The target is a PIN domain-containing protein from Microcystis.

Target sequence: MNREPIVIDTNVFISFALSSTTTPALAVEYAINNFIILQSPATIGELVTKLLLPKFERYITLEQRRQLLVRILEISLLIRPTDHTEICRDRDDNKFLNLATSGEARYLITGDNDLLILQRYGKTEIVTPREFLKIVRR

Starting nanobody, numbered sequentially along the chain: QVQLQESGGGLVQAGGSLRLSCAVSGIIFFFTPLYWYRQAPGKQRELVAIINRYGTPEYADSAKGRFTISRDNTKNTVYLQMDNLKPEDTAVYYCNALKFGEQYWGQGTQVTVSS

Modelled complex:
């Protein structure tokens, strides 16, 4: 069965790393099981930087965070976006839109209001974790 | 389909030890927290131990210091090492996992501790 591509905002991945039972965690779990997770060098760089911050050490050791990163990357499809268009002034947000466009993602899961106000970008539906779960569990 | 299969139960004298195993399929094991529950006759099912995806355990008060939960991500298996067993530990022990927020259970394995 062909699985559709999906983009997941870095902070949603961080929420998944910290808990298995929250709405963001369940959304990531569903995506991992049913979609092809896209990554780019830019999104990988951000995920590595944020997940390895020292503030997480008291909850998740560095080695545990490294292992999680490896497993996320192993199940992800690497895309190198070539169709760059600067839509948002916040360049951090543009990496997810560029990835979604280049990989033809069905969904972009995010809690970032700057992305959510777009609702859709090309083929990509921009949704919260809660909205995503409502759509896919109908 | 999520499948959980417990094994390793049996009859043991008080003070003895048992190691329970639970083989799991139908989930991405590495990312999934795992649970052991037990149910004594006439009692409600109760949580015994939790292990998160990182291998960090959490125990019910009745299990602390005597039971150890562990996981082997290469074998998709979760374990419960039970030491210094007491007659009060007599129960059916169930392995449990969540998939998309819903609980899935194995058939259970009987543990009987004689005095």
């Amino acid at each position: 069965m062909n699985r559709e591509p999906i983009v997941i905002d870095t902070n949603v991945f961080i929420s998944f790393a910290l808990s298995s039972t929250t709405t963001p965690a369940l959304a990531v779990e569903y995506a991992i099981n049913n979609f092809i997770i896209l990554q780019s060098p830019a999104t990988i760089g951000e995920l590595v930087t944020k997940l390895l911050l020292p503030k997480f050490e008291r909850y998740i050791t560095l080695e545990q965070r490294r292992q999680l990163l490896v497993r996320i990357l192993e199940i992800s499809l690497l895309i190198r976006p070539t169709d760059h268009t600067e839509i948002c002034r916040d360049r951090d947000d543009n990496k997810f839109l560029n990835l979604a466009t280049s990989g033809e993602a069905r969904y972009l899961i995010t809690g970032d209001n700057d992305l959510l106000i777009l609702q859709r970008y090309g083929k990509t539906e921009i949704v919260t974790p809660r909205e995503f779960l409502k759509i896919v569990r109908r | 389909q999520v499948q959980l299969q417990e094994s390793g139960g049996g009859l043991v004298q008080a003070g003895g030890s048992l190691r329970l195993s639970c083989a799991v399929s139908g989930i991405i094991f590495f990312f999934t927290p795992l649970y052991w529950y037990r149910q004594a006759p006439g009692k409600q099912r109760e949580l015994v131990a939790i292990i998160n995806r990182y291998g960090t355990p959490e125990y019910a008060d009745s299990a602390k210091g005597r039971f150890t939960i562990s996981r082997d991500n290469t074998k998709n298996t979760v374990y419960l090492q039970m030491d210094n067993l007491k007659p009060e530990d007599t129960a059916v022990y169930y392995c449990n996992a969540l998939k998309f927020g819903e609980q899935y259970w194995g058939q259970g394995t009987q543990v009987t501790v004689s005095s």

All structures and binding effects here are computed, not measured, and may be mistaken.

## Round 1: R53G

The binder's R53, in CDR2, lies against target F16 and hydrogen bonds to its backbone and to S20. The R53G variant is dropped, as it is predicted to bind far worse than the starting design, which remains the current lead. No reliable bound structure emerges, probably because glycine has no side chain to reach F16.

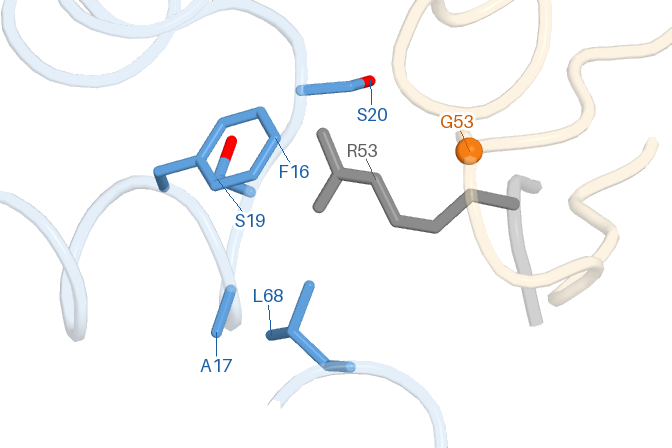
R53G near target F16, A17, S19 and S20, with the old side chain gray, the new one orange and target residues blue. Here and below, any dashes link polar atoms that lie close in one sampled model; the text counts only contacts that most of the models share.

## Round 2: R53T + F100L

R53T is paired with a CDR3 mutation at F100, which rests on target E29, Y30 and N33 and makes backbone hydrogen bonds to E29 and R137. Predicted association is strongly disfavored relative to the current lead. The binder has no dependable placement, and this round cannot divide the blame between the mutations.

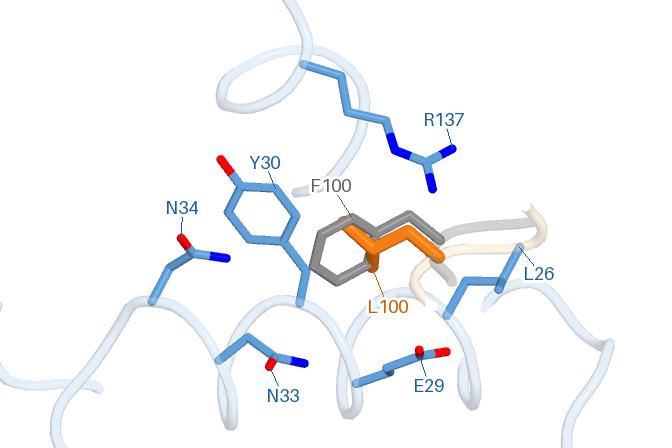
F100L beside target E29, Y30, N33, N34 and R137.

## Round 3: T56N

T56, in CDR2, only grazes target Q64. The binder bearing T56N is predicted to stick about as well as the current lead, so the mutation is set aside. Asparagine adds a hydrogen bond to Q64, but such a bond may merely replace one with water.

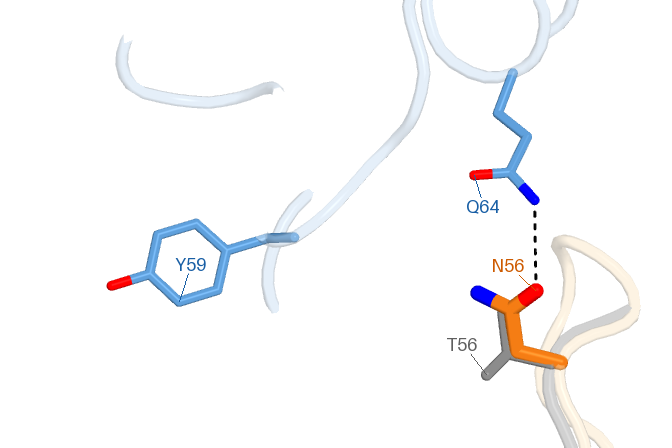
T56N near target Y59 and Q64.

## Round 4: T56L

The same threonine at the fringe of target Q64 now becomes leucine. The T56L variant is expected to bind less strongly than the current lead. Leucine hardly reaches Q64 either, and plausibly leaves a greasy group exposed where a polar one is more comfortable.

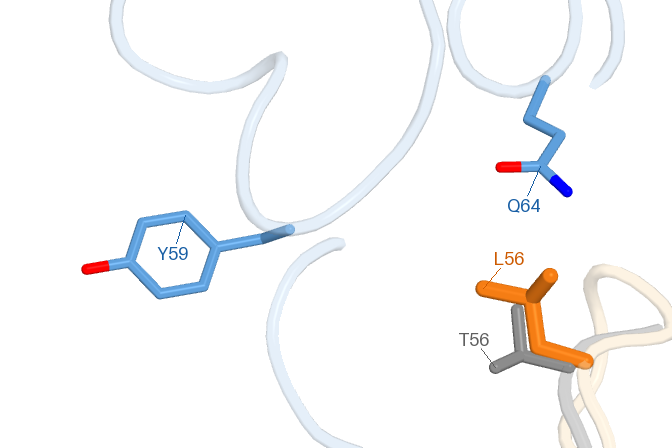
T56L near target Y59 and Q64.

## Round 5: K99R

K99, in CDR3, brushes target E29 and N33. For predicted binding, K99R is detrimental. Arginine settles against both residues, and binder I28 gains a backbone hydrogen bond to N33. However, binder I28 and F100 lose their packing against N33, and Y54 loses target L68. The bulkier group may shift the interface, costing more than it adds.

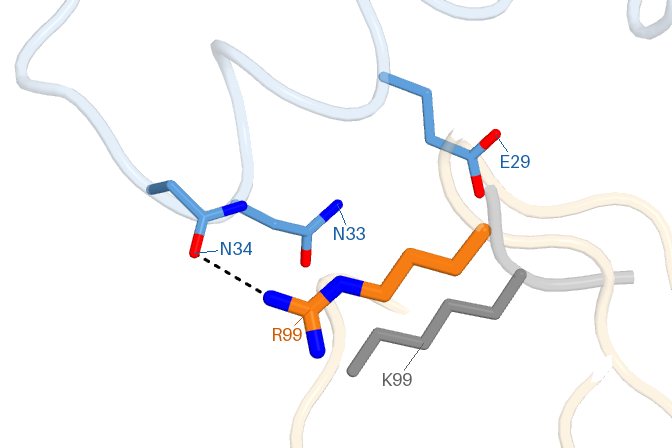
K99R beside target E29, N33 and N34.

## Round 6: Y54F + F100D

Y54, in CDR2, touches target I60, Q64 and L68, hydrogen bonds to the A17 backbone, and bonds to Q64 through its own backbone. F100 covers target E29, Y30 and N33. The Y54F + F100D variant is dropped, with worse predicted binding than the current lead.

F54 retains only packing against Q64, while D100 touches Y30 and hydrogen bonds to N33 and N34. Binder P33 also loses target S20. The missing tyrosine hydroxyl is a suspect, but two mutations cloud the reading.

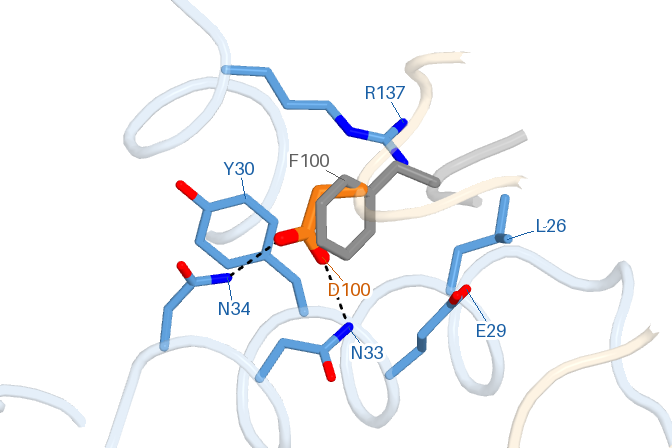
F100D beside target E29, Y30, N33, N34 and R137.

## Round 7: F100D

Now only F100, the ring over target E29, Y30 and N33, is replaced. With F100D, predicted association is favored over the current lead, and the mutation is carried forward.

Aspartate keeps the Y30 and N33 packing and the backbone bond to E29, loses the R137 bond, and gains hydrogen bonds to N33 and N34. These two helical asparagines apparently reward a good acceptor enough to offset the like charge of E29 nearby. By comparison, Y54F looks like the liability in round 6.

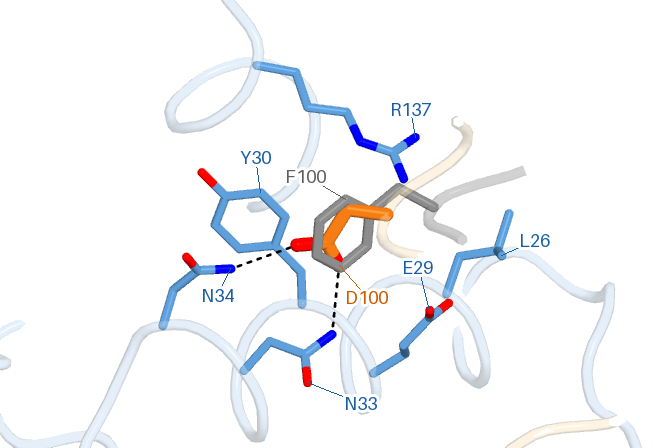
F100D near target E29, Y30, N33 and N34.

## Round 8: Y54V

In the current lead, Y54 contacts target I60 and Q64 and bonds to the A17 backbone. The binder bearing Y54V is predicted to stick far worse. Valine preserves the I60 and Q64 contacts but loses A17, and binder R53 and D100 rearrange their hydrogen bonds. Both phenylalanine and valine lack a side-chain donor, which suggests that the A17 bond matters.

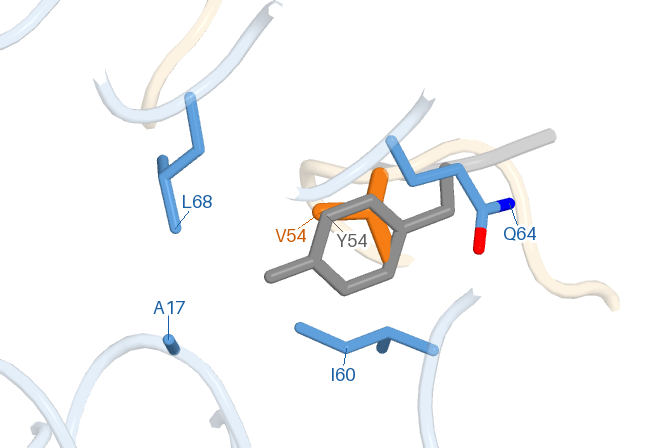
Y54V among target A17, I60, Q64 and L68.

## Round 9: I28N

I28, in CDR1, now makes only glancing contact with target I32 and N33. In the prediction, the I28N variant binds about as strongly as the current lead, and it is not kept. Asparagine leans on I32 and hydrogen bonds to N33, but contacts at this edge seem to add little.

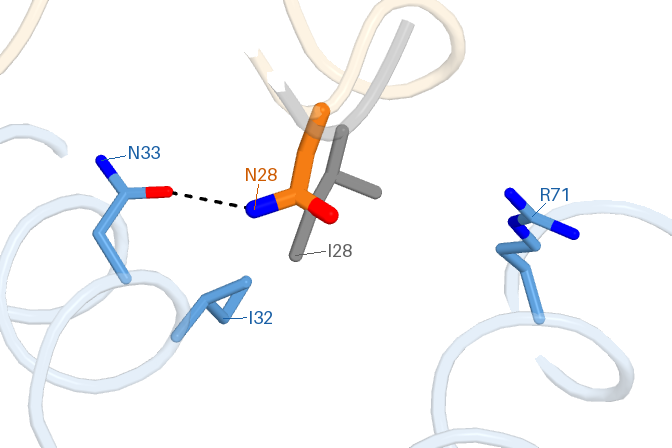
I28N near target I32, N33 and R71.

## Round 10: F30G + R53T

The binder's F30, in CDR1, lies across target Q67, L68 and R71, while R53 engages target F16 and S20. For predicted binding, F30G + R53T is severely detrimental. No trustworthy complex forms. Two large side chains disappear together, so either loss could be responsible.

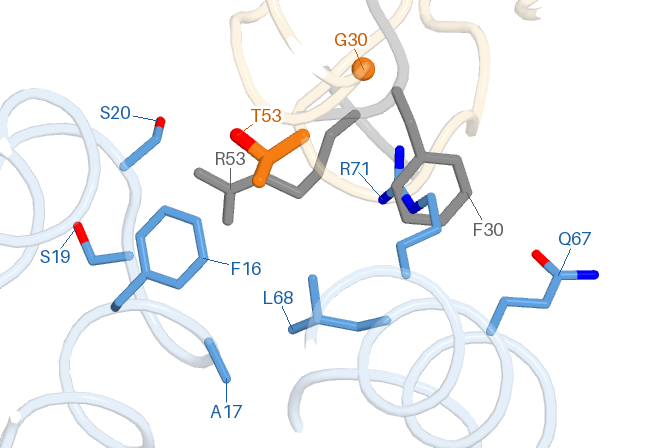
F30G and R53T, with target F16, S20, Q67, L68 and R71.

## Round 11: R53T

This round changes only R53, with its contacts to target F16 and S20. The R53T variant is dropped, as its predicted binding is far below the current lead's. Its placement is again uncertain. Threonine, like glycine, is probably too short, and this mutation alone could account for rounds 2 and 10.

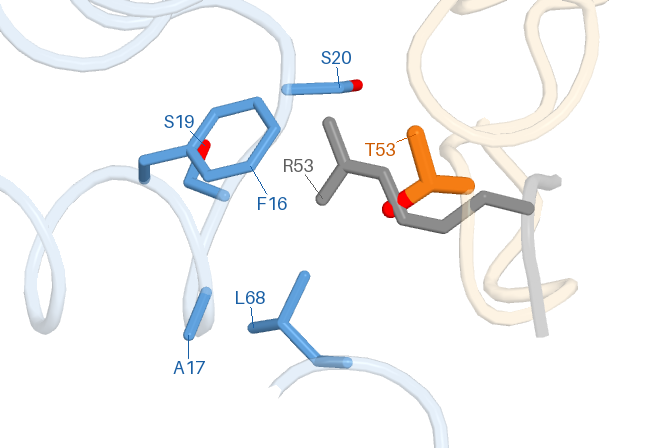
R53T near target F16, A17, S19 and S20.

## Round 12: F30V

Binder F30 spans Q67, L68 and R71 on a target helix. With F30V, modelled association is disfavored relative to the current lead. Valine reaches only R71, so being hydrophobic appears insufficient here without the breadth of the ring.

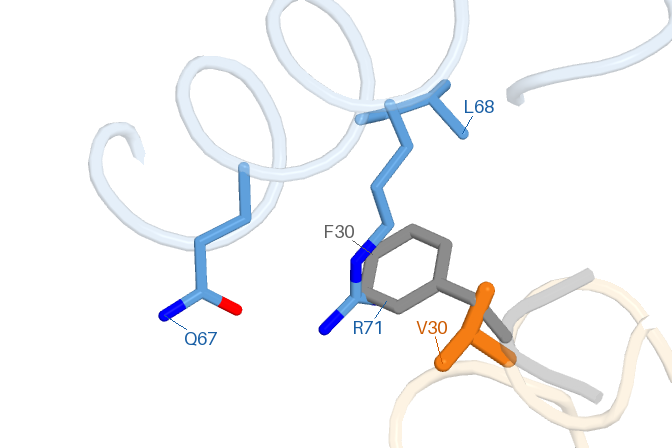
F30V against target Q67, L68 and R71.

## Round 13: D100N

D100 hydrogen bonds to target N33 and N34 while sitting near the negative E29. The binder bearing D100N is predicted to stick worse than the current lead. The amide removes the charge conflict and still bonds to N33, but loses the N34 bond and the packing against N33. The carboxylate, with two accepting oxygens, is likely the better match for the asparagine pair.

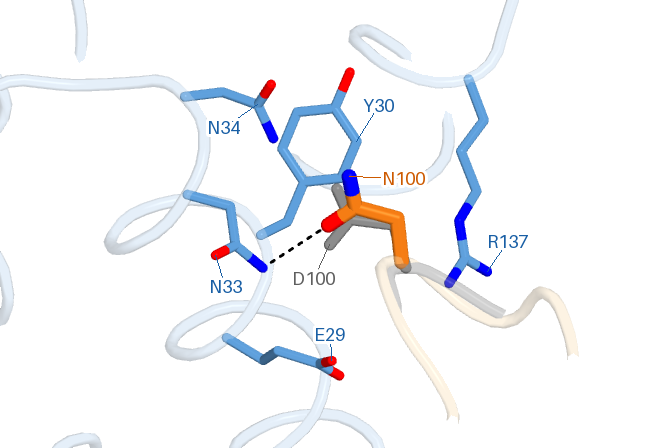
D100N beside target E29, Y30, N33 and N34.

## Round 14: Y54H + T56N

Y54 bonds to target A17 and contacts I60 and Q64, whereas T56 has no consistent partner. The Y54H + T56N variant is expected to bind more strongly than the current lead, and both mutations are carried forward.

Histidine keeps the tyrosine's contacts, including the A17 bond, and also meets L68. N56 hydrogen bonds to Q64, and binder R53 gains a bond to the target's S19 backbone. A compact ring with a donor may fit this site well. T56N was neutral on an earlier lead, but Y54H is never tested alone, so the credit belongs to the pair.

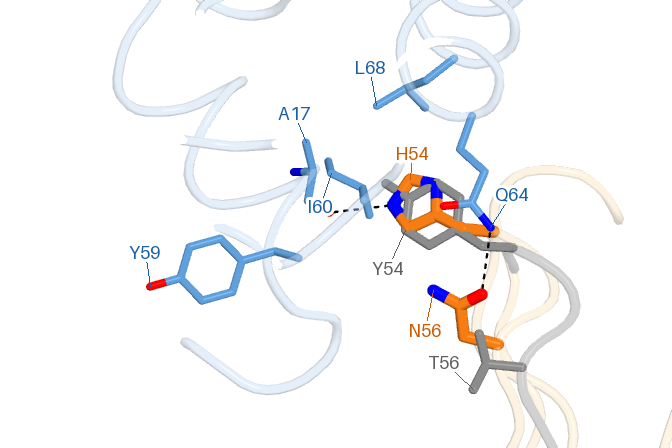
Y54H and T56N among target A17, Y59, I60, Q64 and L68.

## Round 15: F31Y + K99L

Binder F31, in CDR1, nestles among target F16, I32, L68, R71, I72 and I75, while K99 skims E29 and N33. For predicted binding, F31Y + K99L is strongly detrimental. No credible bound arrangement results. A hydroxyl may be unwelcome in this largely nonpolar pocket, although K99L could also be responsible.

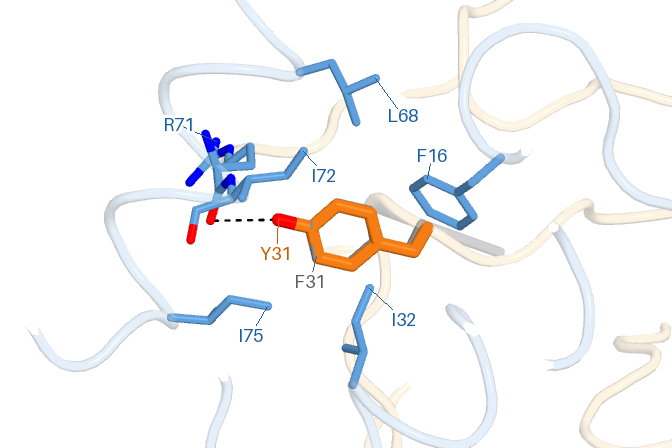
F31Y among target F16, I32, L68, R71, I72 and I75.

## Round 16: R53M

R53 now bonds to the backbones of target F16 and S19 and rests against F16 and S20. The R53M variant brings no predicted gain or loss, so arginine stays. Methionine gives up the hydrogen bonds and instead contacts F16, A17 and L68. Set beside glycine and threonine, this suggests that reach and packing matter more than positive charge.

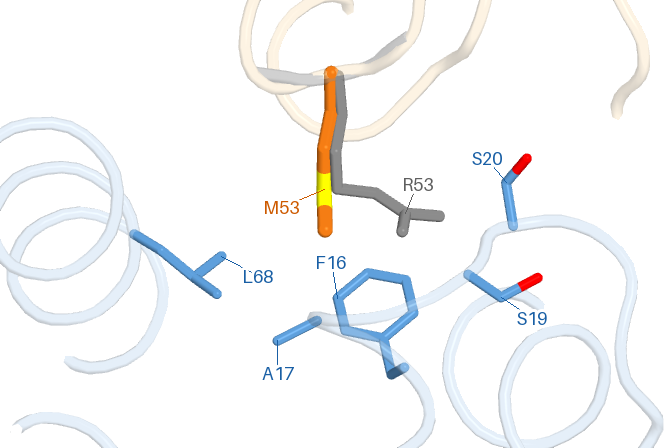
R53M among target F16, A17, S19, S20 and L68.

## Round 17: L98K

L98, in CDR3, has only marginal contact with target E29. With L98K, predicted association is favored over the current lead, and the mutation is kept. Lysine is just as distant, so direct contacts do not explain the gain. Longer-range attraction to E29 is one possibility.

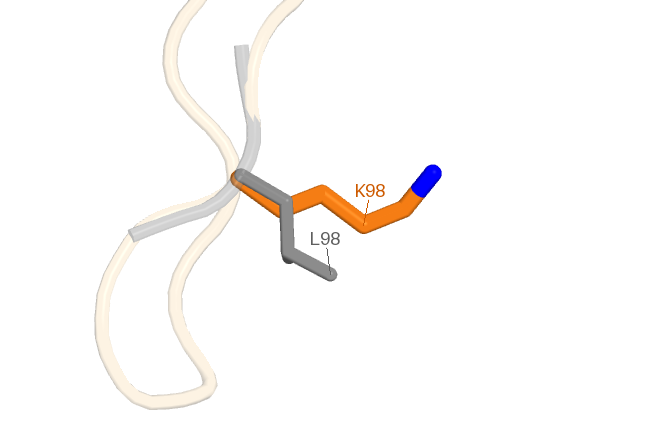
L98K, with no target residue close enough to be drawn.

## What the target asks of a binder

The best design carries Y54H + T56N + L98K + F100D and is predicted to bind far better than the starting nanobody.

Final sequence: QVQLQESGGGLVQAGGSLRLSCAVSGIIFFFTPLYWYRQAPGKQRELVAIINRHGNPEYADSAKGRFTISRDNTKNTVYLQMDNLKPEDTAVYYCNAKKDGEQYWGQGTQVTVSS

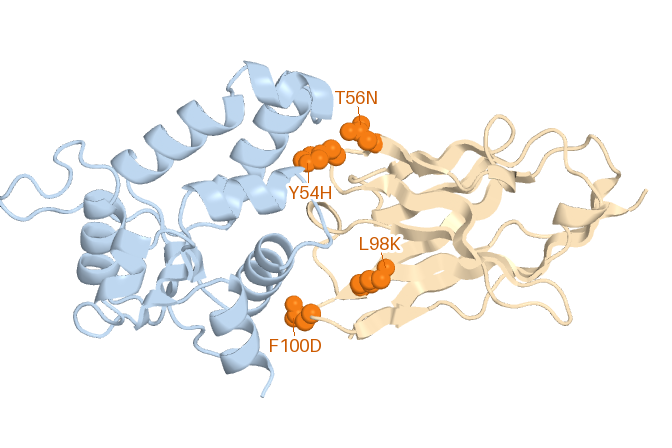
The final complex, with the target pale blue, the binder pale orange and side chains that differ from the start as orange spheres.

The predictions favor a hydrophobic core flanked by well-placed polar groups. In CDR1, binder F31 fills the pocket around target F16, I32, L68, I72 and I75, while F30 provides a broad ring over Q67, L68 and R71. In CDR2, position 53 needs a long side chain that reaches target F16, either arginine or methionine. Position 54 suits a ring that can donate a hydrogen bond to the A17 backbone, with histidine doing best alongside N56, which bonds to Q64. In CDR3, aspartate at 100 engages target N33 and N34, and lysine at 98 is favored for less certain reasons.

The predictions argue against short side chains at binder positions 30 and 53, loss of the donor at 54, leucine at 56, arginine at 99, asparagine in place of D100, and F31Y combined with K99L. Extra hydrogen bonds at the rim, as at 28 or 56, bring no predicted benefit on their own.